The binder covers a surface of a bacterial DUF1326 domain-containing protein formed mostly by strands and edged by loops, where hydrophobic side chains lie among charged ones. All structures and outcomes here are predictions, with no binding measurements behind them.

Target sequence: MPSVPQIGGDLKCSQGDHGYSDAQLGWGFCYPSTWKYIERSQAVDSPKGIDLTFDITCLSQCKTATPSATPANNLFGFMIVSTYERAGASDLAGWMQANLKPVPEVDRIVWGNAVEADQLPDGRRIALTPHFVVILDVRSGPLDLEGEMASRLRTWKFSV

Starting binder: MTPFEKYFKKRGLNMFYTREDQIKEIIEIMEEIIEILEKGDESKINYLMYLLVKLEYAIKKFLQ

In silico complex, binder last:
């Protein structure tokens, strides 16, 4: 295997946030310090890649997915960060055409330092990096995980 | 050995995730749900809601 890709630039998280990074998969993100998580990794096929599932517990000061006047404690959600081989794709549209069925209609977004990123109709986000394609699939439960991750999307670091 | 195979080996990851493994995961989630309901533990309502989202995801993944 070649050297593990280096994350472009240091992951810098705001006060009150912690960082997670994986230099081998080439990405990192910030999350509130009131969270704990259990990470589970799994090889996937068609296309070949790896899923990292984060089962998240927010211990305190939690935002609820349902409107609430009072912050809650002990809320839960999970998200999956999938990393796939780029497989020679020249751009994100080409990769999606080859690997996603049906080919989704997308909106261009900014996701950290990714050169190309789109949002899919089902809310997933997809990024092209030099070596990989990365998909973020946020599955909020009672925790407003989507809101917390959306507000931090620009802080992600991808390898260059 | 491919770059992903080397990565999986370094992390001690299972290189195979079979349909049987998917079924076991679904059953494990269902067992947790049943336990909460049988005990009637109302303090677990938020955890139960989360388990339902996980169950839906696991079933959809299995059926694709």
């Amino acid at each position: 295997m070649p050297s593990v890709p280096q994350i472009g630039g240091d992951l810098k998280c705001s006060q009150g946030d912690h960082g997670y990074s994986d230099a081998q998969l080439g990405w990192g993100f910030c999350y509130p310090s009131t969270w704990k998580y259990i990470e589970r990794s799994q090889a996937v096929d068609s296309p070949k890649g790896i899923d990292l599932t984060f089962d998240i517990t927010c211990l305190s000061q939690c935002k609820t997915a349902t409107p609430s006047a009072t912050p809650a404690n002990n809320l839960f959600g999970f998200m999956i960060v999938s990393t796939y081989e780029r497989a020679g794709a020249s751009d994100l549209a080409g990769w999606m055409q080859a690997n996603l069925k049906p080919v989704p209609e997308v909106d261009r977004i900014v996701w950290g330092n990714a050169v190309e990123a789109d949002q899919l109709p089902d809310g997933r986000r997809i990024a092209l990096t030099p070596h990989f394609v990365v998909i973020l699939d946020v599955r909020s439960g009672p925790l407003d995980l989507e809101g917390e991750m959306a507000s931090r999307l620009r802080t992600w670091k991808f390898s260059v | 050995m491919t770059p992903f195979e080397k990565y999986f080996k370094k992390r001690g990851l299972n290189m195979f995730y079979t349909r049987e493994d998917q079924i076991k995961e679904i059953i494990e989630i269902m067992e947790e749900i049943i336990e909460i309901l049988e005990k009637g533990d109302e303090s677990k309502i938020n955890y139960l809601m989360y388990l339902l989202v996980k169950l839906e995801y696991a079933i959809k993944k299995f059926l694709q």

The binder has 64 residues and meets the target mainly through its first and third helices. Each round replaces residues in the running best, initially this design, and is compared with it. Replacements carry forward only where stated.

What do Pro3 to Ser, Phe4 to Met, Leu13 to Phe and Lys61 to Ile do?

Result: Predicted binding is about unchanged. In helix 1, Met4 retains the ring's hydrophobic contacts with target Ile50, Tyr84 and Phe132. Ser3 gains a backbone hydrogen bond to target Glu85 and Phe13 meets target Ser41, while Ile61 forfeits a salt bridge to target Asp51. These effects may cancel.

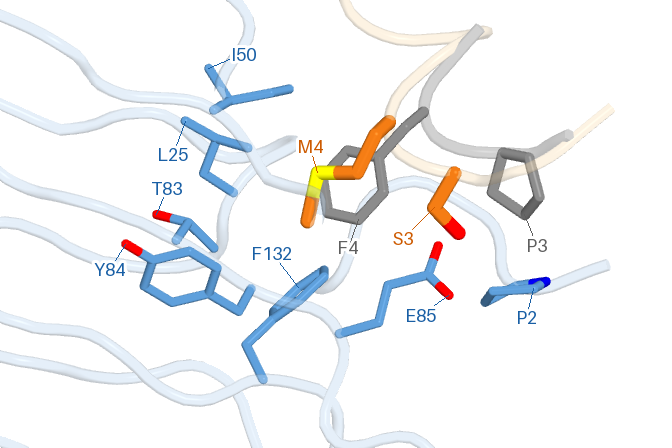
Phe4 to Met and Pro3 to Ser near target Ile50 and Glu85, with old side chains gray, new ones orange and target residues blue. Throughout, dashed lines are the polar contacts of just the one model drawn; the text goes by what most predictions agree on, which may be fewer bonds.

How do Thr2 to Ser, Met15 to Tyr, Ala58 to Lys and Lys60 to Glu fare?

Result: They are predicted to improve binding, and all enter the running best. On helix 3, previously unengaged positions find partners: Lys58 hydrogen-bonds to target Gln42, and Glu60 pairs with the oppositely charged target Arg139. Loop residue Tyr15 lies more fully against target Ala43. No single replacement can take the credit.

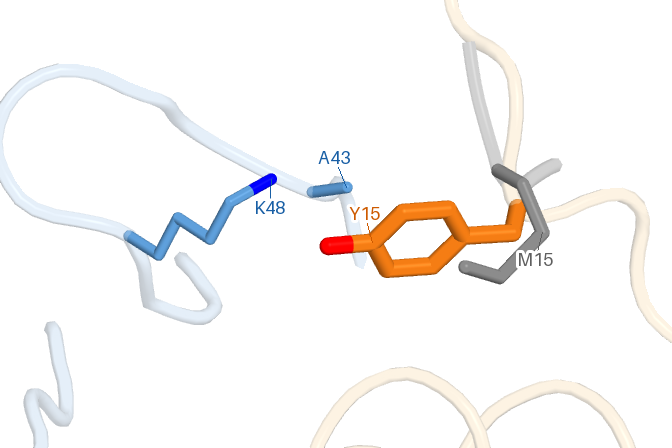
Met15 to Tyr near target Ala43 and Lys48.

What happens with Phe8 to Trp?

Result: Little change is predicted. The larger ring on helix 1 trades target Ser41, Gln42 and Ile50 for Lys48 and Gly49, hydrogen-bonding to that glycine's backbone in an apparently even exchange.

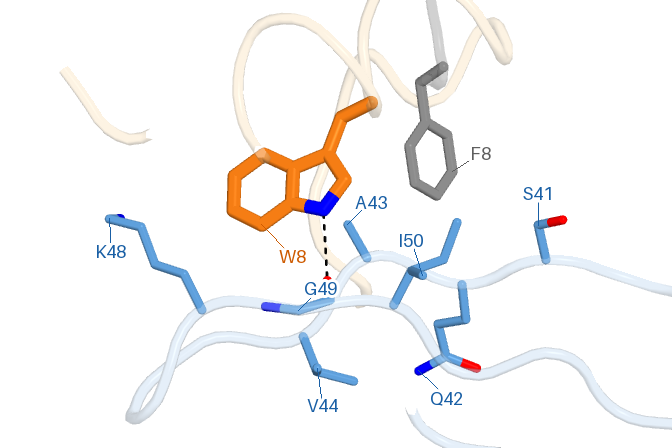
Phe8 to Trp near target Ala43, Lys48 and Gly49.

And Phe8 to Leu?

Result: The predicted effect is neutral. Leucine touches only target Ile50, but binder Phe16 and Tyr17 now engage target Ala43, perhaps compensating.

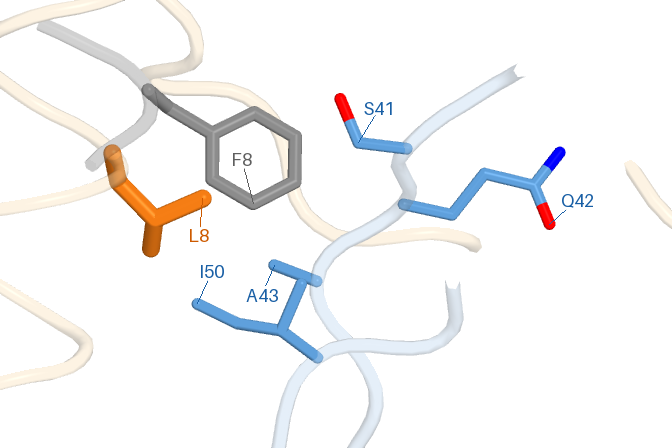
Phe8 to Leu near target Ala43 and Ile50.

How does Phe4 to Tyr compare?

Result: It is expected neither to help nor to hurt. The more polar ring leaves target Tyr84 and Phe132, stays against target Ile50 and hydrogen-bonds to the backbone of target Lys48.

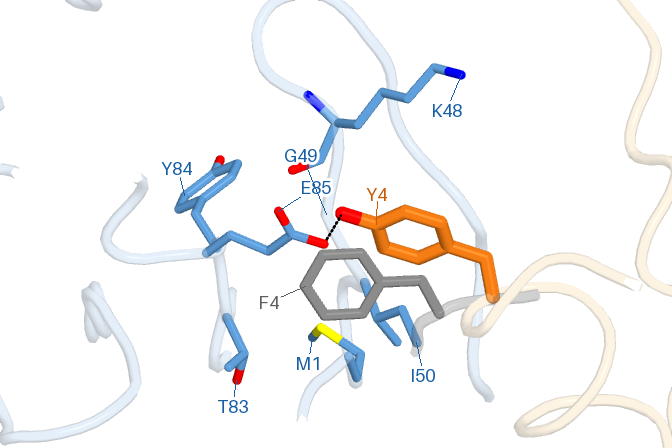
Phe4 to Tyr near target Lys48 and Ile50.

What about Ser2 to Gly, Phe8 to Ala, Tyr15 to Leu and Glu56 to Pro?

Result: The set is expected to hurt. Ala8 loses its hold on the target, and Leu15 only grazes target Ala43. Proline may also distort helix 3, so the cause is unresolved.

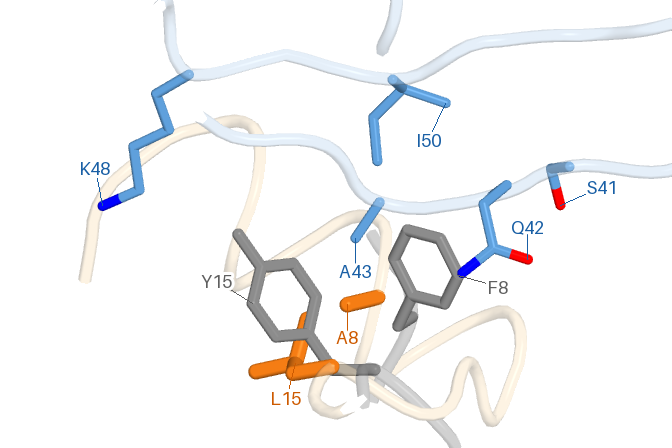
Phe8 to Ala and Tyr15 to Leu near target Ala43 and Ile50.

What does Tyr57 to Glu do?

Result: The predicted loss is large. Tyrosine on helix 3 rests against target Phe78, Ile80 and Arg139 and hydrogen-bonds to target Asp51. Glutamate keeps only Ile80. It probably covers this largely hydrophobic patch poorly, and its charge may repel Asp51.

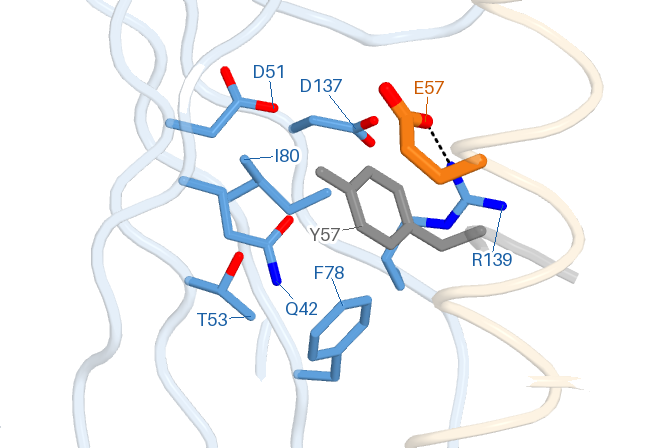
Tyr57 to Glu near target Asp51, Phe78, Ile80 and Arg139.

How do Ser2 to Asn, Tyr7 to Gln, Lys54 to Arg and Glu56 to Tyr fare?

Result: They are predicted to impair binding. Gln7 hydrogen-bonds to target Gln24 instead of Asp22 and loses the ring's contacts with target Leu25 and Leu52. Arg54 preserves the salt bridge to target Asp55 but sits near the positive target Arg40. Either replacement could contribute.

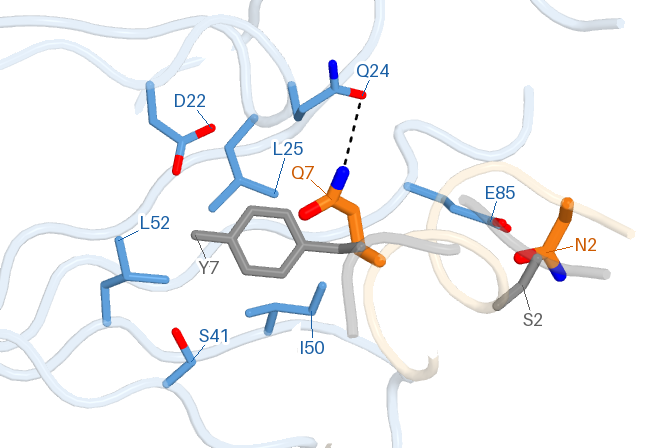
Tyr7 to Gln and Ser2 to Asn near target Asp22, Gln24, Leu25 and Glu85.

What follows from Pro3 to Ile, Phe8 to Leu, Lys44 to Asp and Tyr47 to Lys?

Result: Predicted binding holds level. Leu8 retains target Ala43 and Ile50, and Asp44 stays off the interface. Lys47 touches target Phe76 as tyrosine does, perhaps through its hydrocarbon stem.

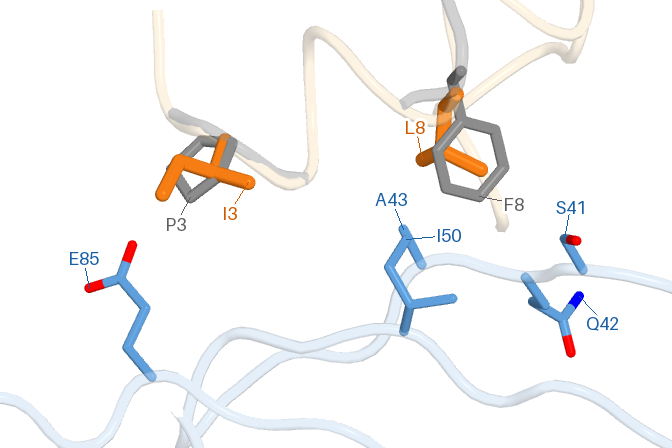
Phe8 to Leu and Pro3 to Ile near target Ala43, Ile50 and Glu85.

What about Arg11 to Gln, Leu13 to Asp, Val53 to Arg and Tyr57 to Arg?

Result: They are expected to hurt greatly. The binder adopts a different pose, with Arg53 and Arg57 near target Gln24, far from their former partner, target Arg139. Gln11 loses the salt bridge to target Asp22, which Arg57 takes over. Removing helix 1's salt bridge and helix 3's ring together may unseat the binder.

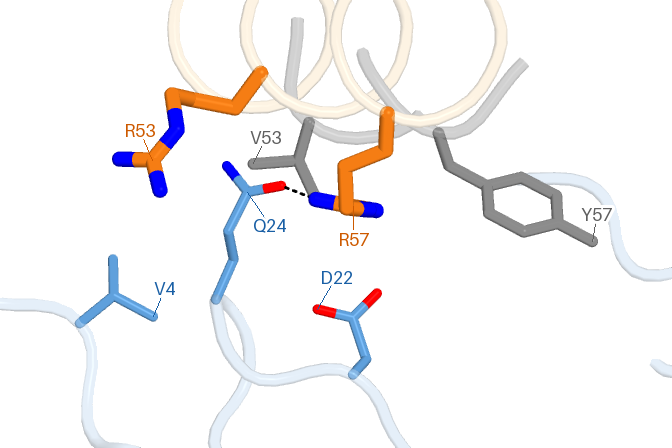
Tyr57 to Arg and Val53 to Arg near target Asp22 and Gln24, with the old binder overlaid on the new pose.

How does Phe8 to Ile compare?

Result: No real change is predicted, although isoleucine makes no lasting target contact. The contacts of Phe8 therefore seem dispensable.

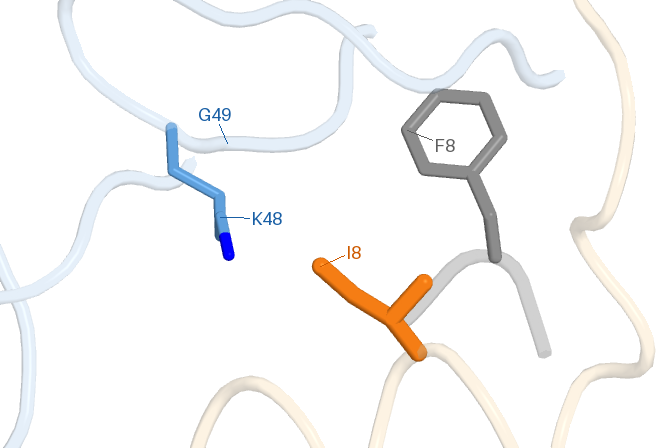
Phe8 to Ile near target Lys48 and Gly49, with the old binder overlaid on the new pose.

What do Phe8 to His, Asn46 to Tyr, Met49 to Val and Tyr57 to Phe do?

Result: Together they bring a predicted loss. Tyr46 and Val49 keep their predecessors' partners, including target Pro142, while His8 retains target Ala43 and Ile50. Phe57 covers the same patch as tyrosine but lacks the hydroxyl that bonds to target Asp51, a plausible cause that is not isolated here.

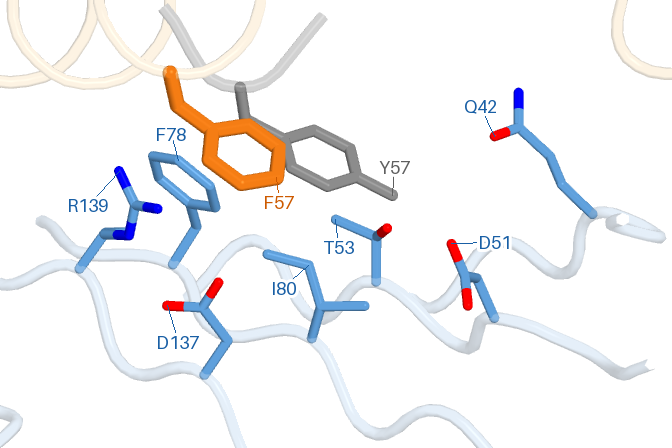
Tyr57 to Phe near target Asp51, Phe78 and Ile80.

What happens with Phe16 to Asp?

Result: It is expected to help, and Asp16 joins the running best. Neither side chain at this loop position steadily touches the target, so the contacts do not explain the gain.

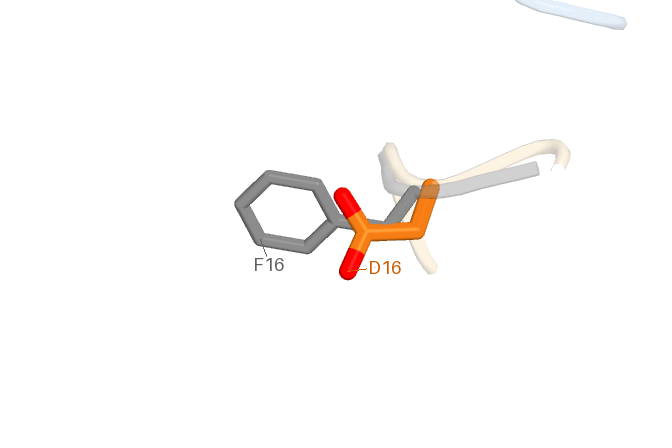
Phe16 to Asp, with no target residue close enough to draw.

And Lys58 to Ile?

Result: This is predicted to impair binding. Isoleucine cannot make lysine's hydrogen bond to target Gln42 and loses touch with the target, suggesting that a long polar side chain suits this position.

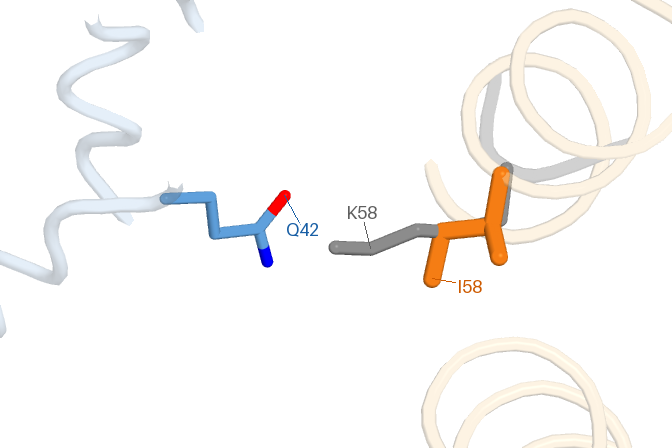
Lys58 to Ile near target Gln42.

How do Lys10 to Tyr, Arg11 to Thr, Tyr47 to Phe and Tyr57 to His fare?

Result: A large loss is predicted. Phe47 and His57 keep their ring contacts, but His57 lacks the bond to target Asp51. Tyr10 and Thr11 are disengaged, and the salt bridge to target Asp22 disappears. The missing polar links are likely contributors.

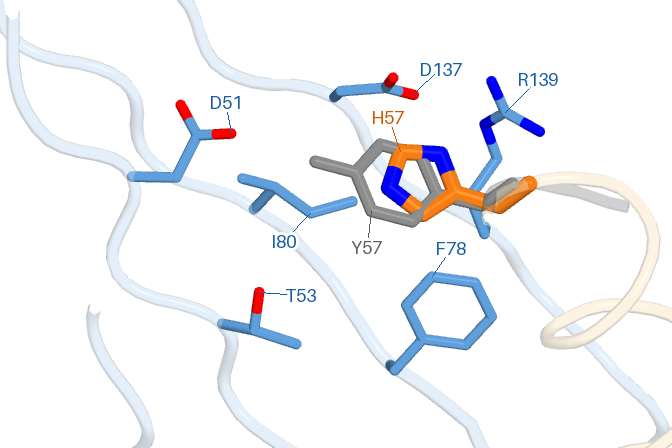
Tyr57 to His near target Asp51, Phe78 and Arg139.

What does Arg11 to Met do?

Result: It is expected to hurt. Arginine forms a salt bridge with target Asp22 and a hydrogen bond with target Gln24, whereas methionine merely brushes Gln24. Length without charge appears insufficient.

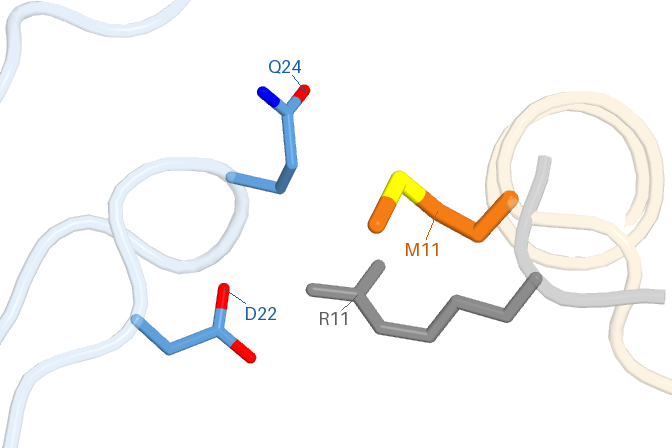
Arg11 to Met near target Asp22 and Gln24.

How does Phe4 to Leu compare?

Result: It gives a predicted loss. Leucine still reaches target Tyr84 and Phe132 but loses target Lys48 and Ile50. The tolerated methionine and tyrosine both keep Ile50, so that contact may be the important one.

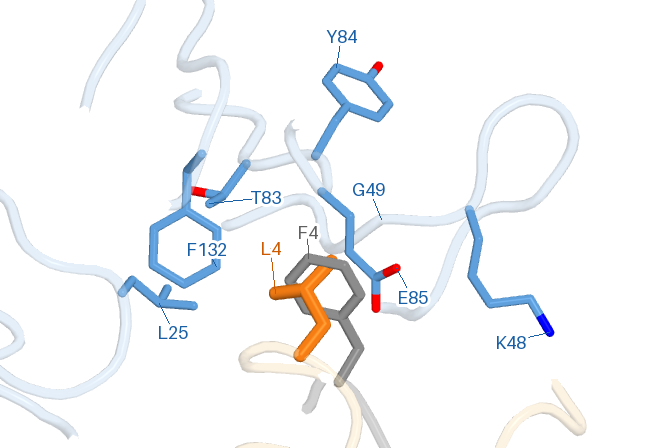
Phe4 to Leu near target Lys48, Tyr84 and Phe132.

What about Glu5 to Asn?

Result: It is predicted to impair binding, though neither residue steadily contacts the target. Binder Lys58 loses its bond to target Gln42, and asparagine may suit helix 1 less well, but the cause is uncertain.

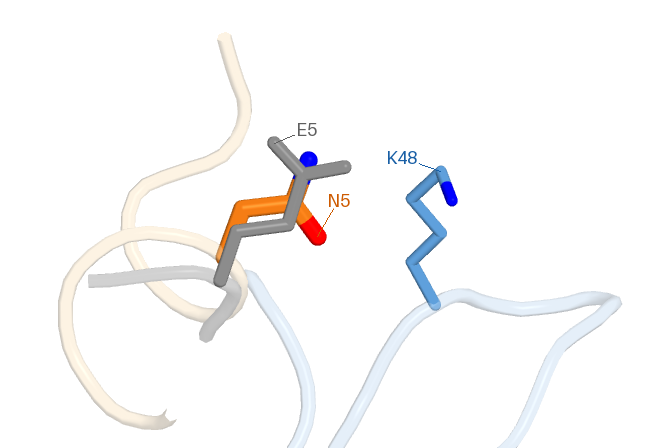
Glu5 to Asn near target Lys48.

The overall best design carries Thr2 to Ser, Met15 to Tyr, Phe16 to Asp, Ala58 to Lys and Lys60 to Glu. Its predicted gain over the start is large, and its interface is modelled with confidence.

Final binder: MSPFEKYFKKRGLNYDYTREDQIKEIIEIMEEIIEILEKGDESKINYLMYLLVKLEYKIEKFLQ

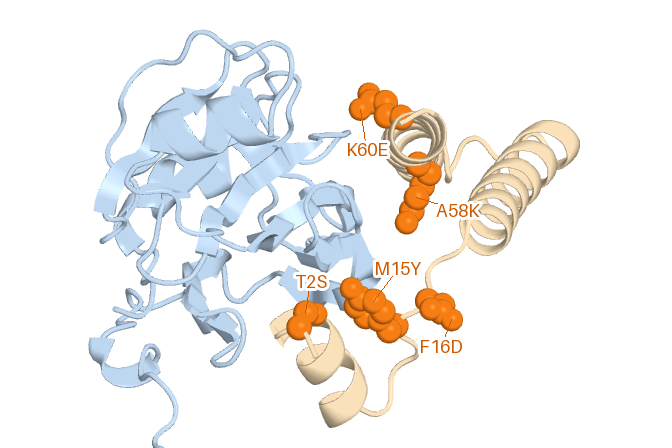
The final complex, with the target pale blue, the binder pale orange and side chains that differ from the start as orange spheres.

For this target, the predictions favor hydrophobic contacts supported by matched polar groups. On binder helix 3, they favor Tyr57 over target Phe78 and Ile80, its hydroxyl reaching target Asp51, and a hydrogen-bond donor such as Lys58 for target Gln42. The best design also pairs Glu60 with target Arg139 and Lys54 with target Asp55, though neither is tested alone, and lays the never-replaced Tyr50 across target Phe76 and Phe78.

On helix 1, they favor positive Arg11 facing target Asp22, a large side chain at position 4 that reaches target Ile50, and probably Tyr7 beside target Leu25. Position 8 accepts varied hydrophobic residues. Away from direct contact, Glu5 and Asp16 are preferred. The predictions argue against glutamate at binder position 57, leucine at 4, isoleucine at 58 and removing the charge at 11.